Student: The target is a nuclear transport factor 2 family protein from Lachnoclostridium: MLHTFIKDYYNTISFDRVEEWKEEALRDFFVRNAILFEYKDGIYHRKTIEEYVSEFTSLIKFHPECFEKGFQEKQVSVKIIENDIGMLVSSEYEKCYRISGKEIKEYGINNMSIVKEEGILKIACLIC

The starting nanobody is: QVQLAESGGGLVQPGGSLRLSCSASGGIDGFDIIGWYRQAPGKQRELVASINLRENDKTNYADSVKGRFTISRDNVEKRVYLEMNNLKPEDTAVYYCNAVRLLADYWGQGTQVTVSS

Predicted complex (target, then binder):
């Protein structure tokens, strides 16, 4: 079910302690050749799923002080368009973490194109 | 767009010294943490030294470089430096500047440091 898939995505990227991070679990949400665009500083940065996951793993590995109290992405809303050729999802989320003792809350949007691959839902494109 | 630029690498004899410099387009003051990492051939990239701009420039060093390397921030020139003294062949690597802002990290292209007689 698509709503459960999105909920599971947010649960997978979230953790209470850095030891709980499982990058392979996040990779499993994506087709192998997924296209990801990360919007930062006015620019879209195209990434493979391996680059995207590796960069987050790098943050956790090299900057554990940014994750003293874990890291959370919580779904705020979801809009779904489903038709004969695929599924489109726009999901607002709240990102929570701590840097230098200060709690940071940021809001973002995940725009997903979702397909079925061998009967399993997978993200084919993510704009975040 | 954030761009990091390293300089100061080169060839030096054992026991010698080098100073690496890192700058960012738009300056460094907006970052939370700036650090130096290195990667030798066939090895994983490792932390060398970091400076936490949100905790009064608190520094952290890898055990292998403590007492020989010093990381510092220059508020006038808006740069972060890595002073490397008493260099050893084991310090040979590509050195990368890294900066973190709001859980987005940025990497420079790296600068080669070679310690050889």
């Amino acid at each position: 079910m698509l709503h459960t898939f999105i909920k599971d995505y947010y649960n997978t990227i979230s953790f209470d302690r850095v030891e709980e991070w499982k990058e392979e679990a996040l990779r499993d949400f994506f087709v192998r050749n997924a296209i990801l665009f990360e919007y930062k500083d006015g620019i879209y940065h195209r990434k493979t799923i391996e680059e995207y996951v590796s960069e987050f793993t790098s943050l956790i590995k090299f900057h554990p002080e940014c994750f003293e109290k874990g890291f959370q992405e919580k779904q705020v809303s979801v809009k779904i368009i489903e038709n004969d050729i695929g599924m489109l999802v726009s999901s607002e989320y709240e990102k929570c973490y701590r840097i230098s003792g200060k709690e940071i809350k940021e809001y973002g949007i995940n725009n997903m194109s979702i397909v079925k691959e061998e009967g399993i839902l997978k993200i084919a494109c993510l704009i975040c | 767009q954030v761009q990091l630029a390293e300089s100061g690498g080169g060839l030096v004899q054992p026991g010698g010294s080098l100073r690496l410099s890192c700058s960012a387009s738009g300056g460094i003051d907006g970052f939370d943490i700036i650090g130096w990492y290195r990667q030798a051939p066939g090895k994983q990239r490792e932390l060398v030294a970091s400076i936490n701009l949100r905790e009064n420039d608190k520094t952290n060093y890898a055990d292998s470089v403590k007492g020989r390397f010093t990381i510092s921030r220059d508020n006038v020139e808006k740069r972060v430096y890595l002073e490397m003294n008493n260099l050893k062949p084991e310090d040979t690597a590509v050195y990368y500047c890294n900066a973190v802002r709001l859980l987005a990290d940025y990497w420079g292209q790296g600068t080669q440091v070679t310690v050889s007689s």

Tutor: Every structure and binding outcome here is predicted by computation, not measured.

Student: The first round is I33->G in the binder's CDR1, numbering sequentially along each chain. The starting design has no reliable pose, so I33 has no known partner. In which direction does the edit push binding?

Tutor: Downward, in the prediction. The variant has no reliable pose either, so contacts cannot explain the result. The starting design remains the current lead.

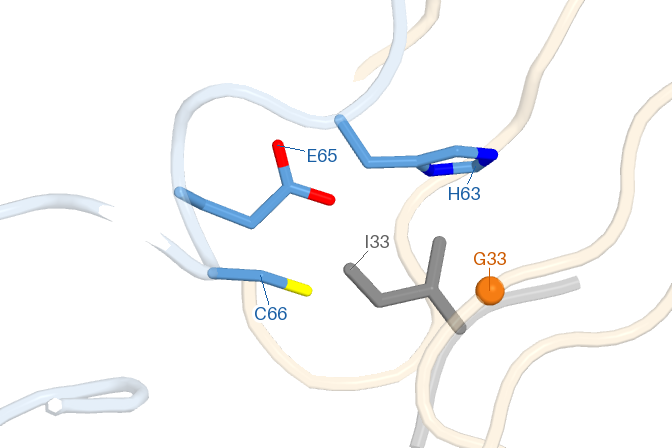
I33->G is shown near target H63, E65 and C66, with the old side chain gray, the new residue orange and target residues blue. These views use one predicted model apiece and draw its polar contacts as dashes; the text follows the consensus of the predictions, so the two can differ.

Student: Binder L103, in CDR3, also has no assignable contacts. Would you expect L103->R to loosen the hold on the target?

Tutor: Yes, the predicted hold loosens. A hydrophobic side chain becomes a charged one, but neither design is placed well enough to show why that matters.

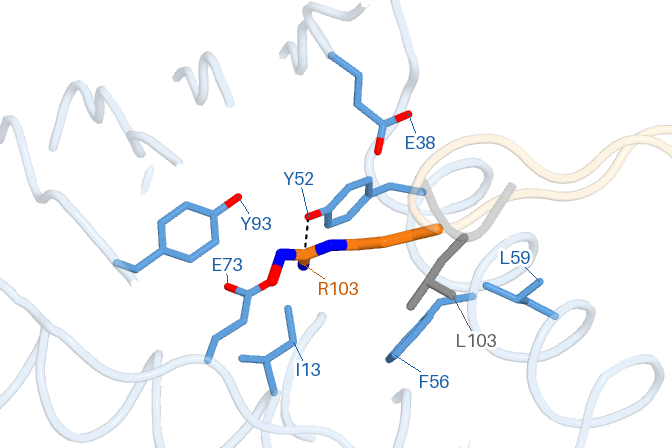
L103->R is shown with the designs superimposed, near target residues including E38, F56, L59 and E73.

Student: What does I33->V + N98->R + D105->G do to affinity? The first position is in CDR1, the others in CDR3, and none has a defined partner.

Tutor: It reduces predicted affinity. There is still no dependable pose, and the blame cannot be divided among the edits.

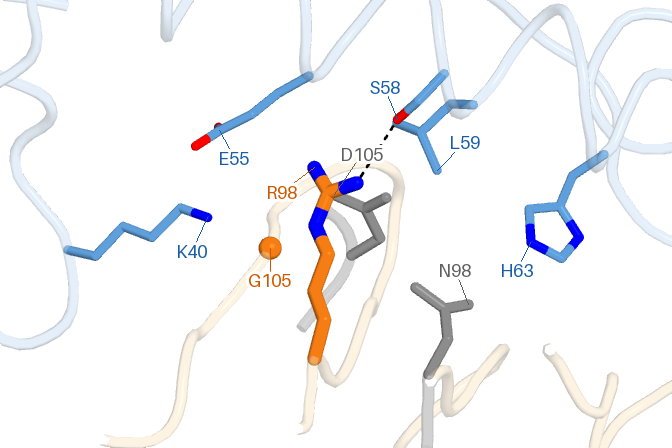
D105->G and N98->R are shown with target K40, E55, S58, L59 and H63.

Student: The contacts of binder A104, in CDR3, are likewise unknown. Is A104->S predicted to strengthen or weaken binding?

Tutor: To strengthen it, and this becomes the current lead. A credible pose emerges, with S104 against target K40. A small polar side chain may suit that lysine's surroundings, though no hydrogen bond is evident.

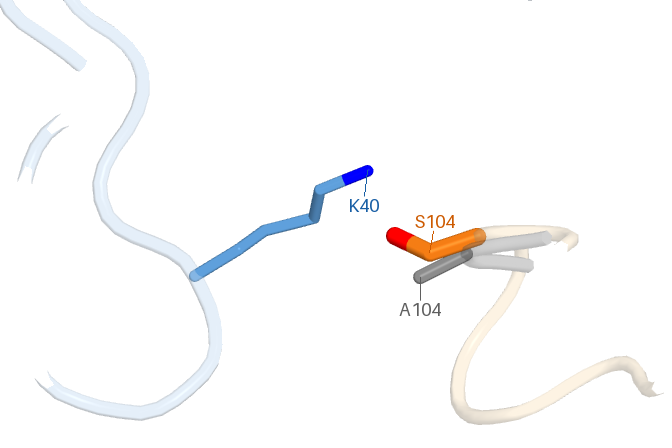
A104->S is shown beside target K40.

Student: In that pose, binder E55 in CDR2 rests against target S100 and hydrogen-bonds to it. Does E55->L bring stronger binding than the current lead's?

Tutor: No, computed binding weakens, and the pose becomes uncertain. Leucine's side chain cannot make that hydrogen bond, which may help steady this particular arrangement.

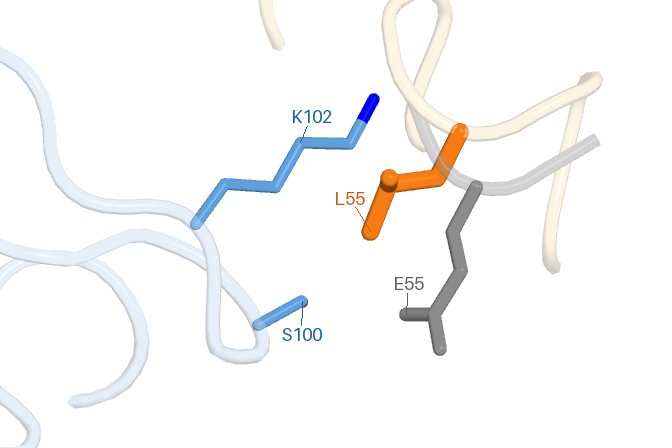
Binder E55->L is shown with target S100 and K102.

Student: Binder L103 nestles among target L59, C66, F67, F71 and Y97. Does L103->V improve binding?

Tutor: No, it makes predicted binding far worse, and no clear pose survives. Valine is hydrophobic too, but it is shorter and branches nearer the backbone, so it probably cannot fill this largely aromatic pocket. Such a pocket would also be a poor home for the arginine tried earlier.

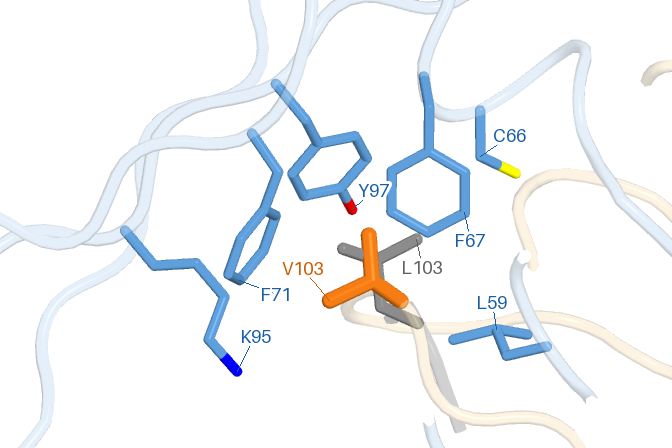
L103->V is shown with target L59, C66, F67, F71, K95 and Y97.

Student: Its CDR3 neighbor L102 only grazes target Y97 and E106. Which way does L102->R push binding?

Tutor: Upward in the model, so R102 joins S104 in the current lead. Arginine brushes the same residues just as lightly, while binder D105 gains contact with target H63. A positive charge near acidic E106 plausibly helps, although this pose shows no salt bridge between them.

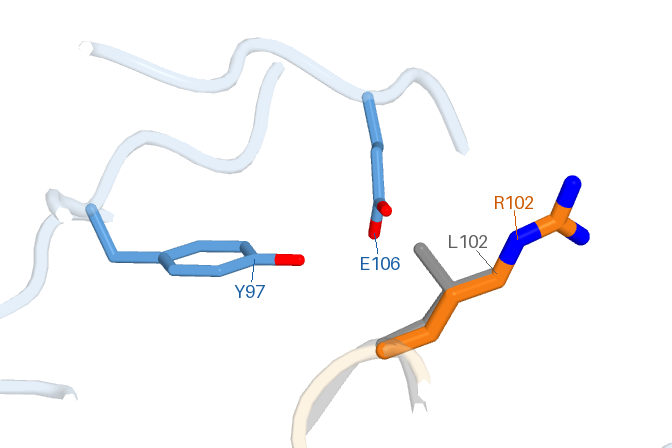
L102->R is shown with target Y97 and E106.

Student: With R102 in place, binder E55 still touches and hydrogen-bonds to target S100. Would you expect E55->L to loosen the hold here?

Tutor: Yes, the modelled hold loosens. L55 stays against S100 without the hydrogen bond. Binder D105 also loses target H63, and framework W107 loses target F62, suggesting that the bond helps seat other parts of the nanobody in this pose.

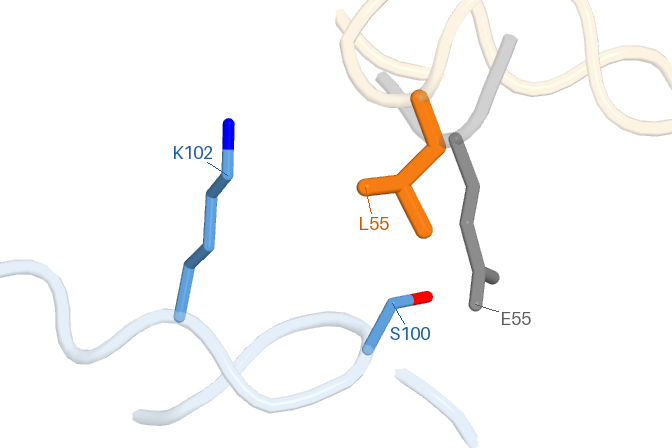
Binder E55->L is shown in the R102 background with target S100 and K102.

Student: Binder N56, in CDR2, makes no lasting contact with the target. What does N56->G do to affinity?

Tutor: It leaves predicted affinity about where it is, and the current lead keeps N56. Glycine finds no steady partner either, so this side chain probably contributes little.

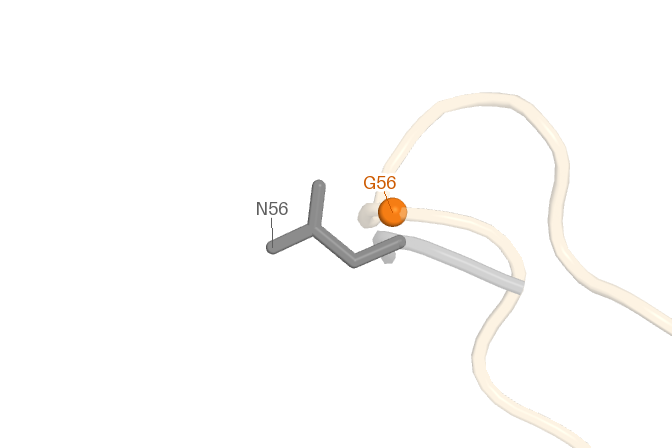
N56->G is shown with no target residue near enough to draw.

Student: Binder D32, in CDR1, lies against target I99. Is D32->K predicted to strengthen or weaken binding?

Tutor: To weaken it greatly, and the binder can no longer be placed with confidence. Lysine reverses the charge and adds length. Either might disturb the loop's fit, but a contact with uncharged I99 does not explain so large a loss.

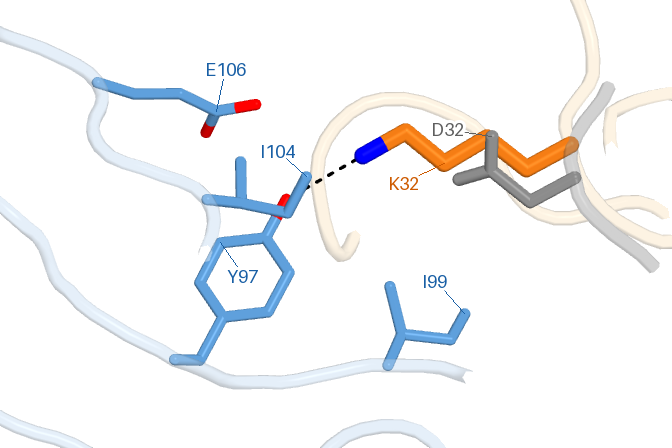
D32->K is shown with target Y97, I99, I104 and E106.

Student: Binder V100, in CDR3, leans on target H63. Does V100->T give stronger binding than the current lead's?

Tutor: No, predicted binding weakens. Threonine has nearly the same shape and still meets H63, so the contacts offer no explanation. Partly burying a hydroxyl in place of a methyl group may be the cost.

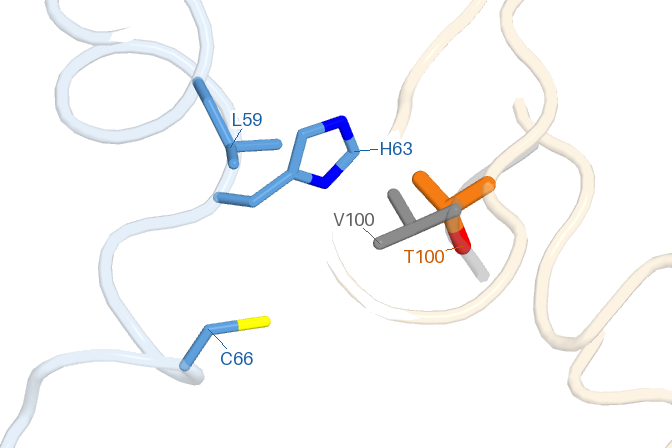
V100->T is shown with target L59, H63 and C66.

Student: The next round is I34->M + E55->L + D105->F. Binder I34 in CDR1 has no steady partner, E55 hydrogen-bonds to target S100, and D105 sits against target L59 and H63. Does the combination improve binding?

Tutor: Yes, in the prediction, and all three edits enter the current lead. The pose shifts. M34 has no steady contact, L55 now lies against target E65, and F105 presses on target E55 and L59, with a backbone hydrogen bond to target K40.

Elsewhere, binder I33 moves from target E65 to H63. Framework Y37 gives up its packing and hydrogen bond with target F62 for a hydrogen bond to target S58, while framework L47 settles against F62.

Phenylalanine plausibly suits the nonpolar L59 better than aspartate does, but no variant isolates it. E55->L, unfavorable alone in both predictions, may be tolerable because it now faces a different surface.

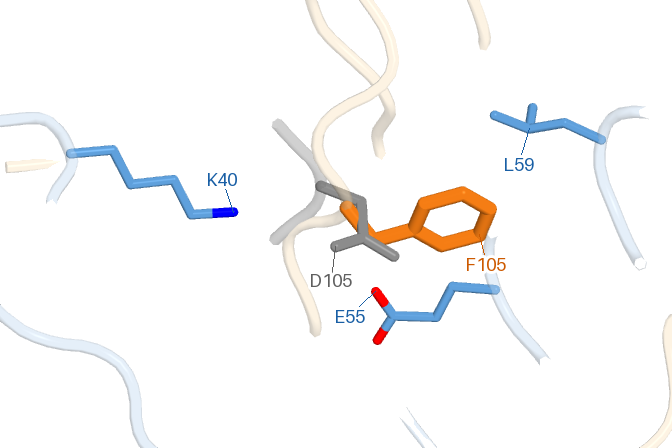
D105->F is shown with the designs superimposed, beside target K40, E55 and L59.

Student: Binder G30, in CDR1, has no consistent target contact. In which direction does G30->L push binding?

Tutor: Nowhere much; predicted binding stays put, and G30 is kept. Leucine gains no steady partner. The salt bridge from binder R101 to target D41 disappears, which suggests that it is not essential.

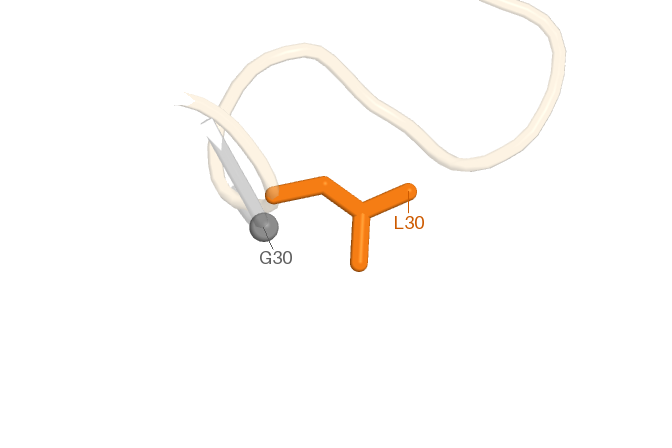
G30->L is shown with no target residue close enough to include.

Student: Binder I33 touches target H63, N52 in CDR2 hydrogen-bonds to target E65, and L103 sits among target L59, F67, F71 and Y97. Would you expect I33->E + N52->K + L103->N to loosen the hold?

Tutor: Yes, the computed hold loosens sharply, leaving no trustworthy pose. A polar asparagine in the hydrophobic pocket is a likely contributor, given the other results at L103, but the two new charges could also be responsible.

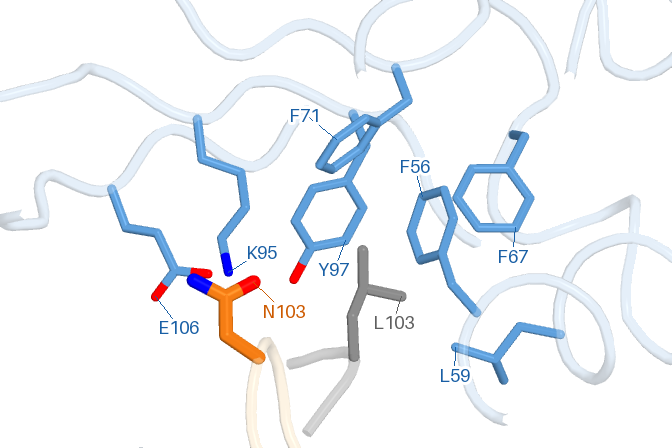
L103->N is shown with the designs superimposed, among target residues including L59, F67, F71 and Y97.

Student: Binder N56 still lacks a steady partner in the shifted pose. What does N56->G do to affinity now?

Tutor: It leaves expected affinity essentially alone, so the edit is not carried forward. Glycine makes no lasting contact, consistent with a position outside the interface in both poses.

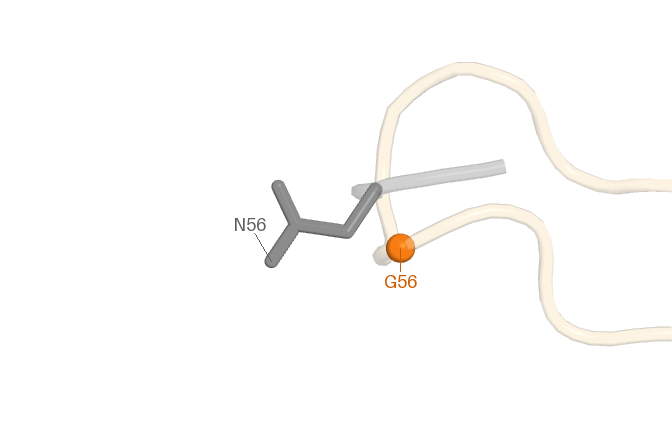
N56->G is shown in the F105 background, with no target residue near enough to draw.

Student: Which design comes out best overall?

Tutor: The one carrying I34->M + E55->L + L102->R + A104->S + D105->F. It is predicted to bind far better than the start, with moderate confidence in its interface. Its sequence is: QVQLAESGGGLVQPGGSLRLSCSASGGIDGFDIMGWYRQAPGKQRELVASINLRLNDKTNYADSVKGRFTISRDNVEKRVYLEMNNLKPEDTAVYYCNAVRRLSFYWGQGTQVTVSS

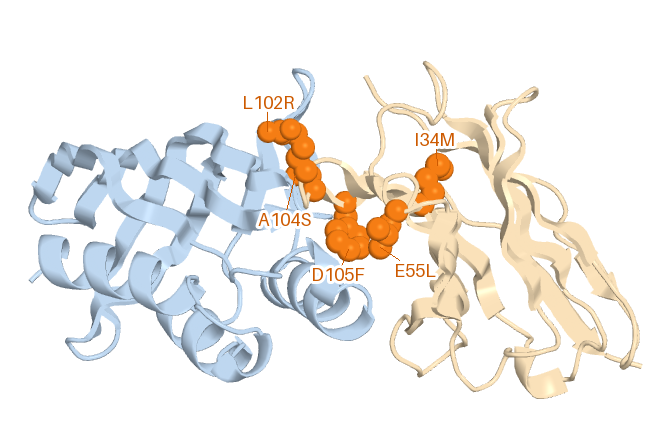
The final complex is shown with the target pale blue, the binder pale orange and the side chains that differ from the start as orange spheres.

Student: What does this target want from a binder?

Tutor: The predictions favor a hydrophobic center in CDR3. Binder L103 fills the pocket of target L59, F67, F71 and Y97, while binder V100 and F105 also cover L59. Polar contacts surround that center: in the final model, binder R102 forms a salt bridge with target E106, binder R101 and Y106 bond to target D41, and F105 and Y106 engage target K40. Serine is preferred to alanine at binder position 104.

Beyond CDR3, the favored design keeps binder D32 against target I99 and uses small polar side chains, S50 and N52, to hydrogen-bond to target H63 and E65. The framework takes part as well, with Y37 bonding to target S58, W107 to target E55, and L47 and N60 meeting target F62.

The predictions argue against shortening or charging binder L103, putting a hydroxyl on position 100, placing lysine at 32 or stripping I33 to glycine. They also disfavor swapping binder E55 for leucine on its own while it bonds to target S100. The edits tried at binder G30 and N56, which lack steady contacts, offer no predicted gain.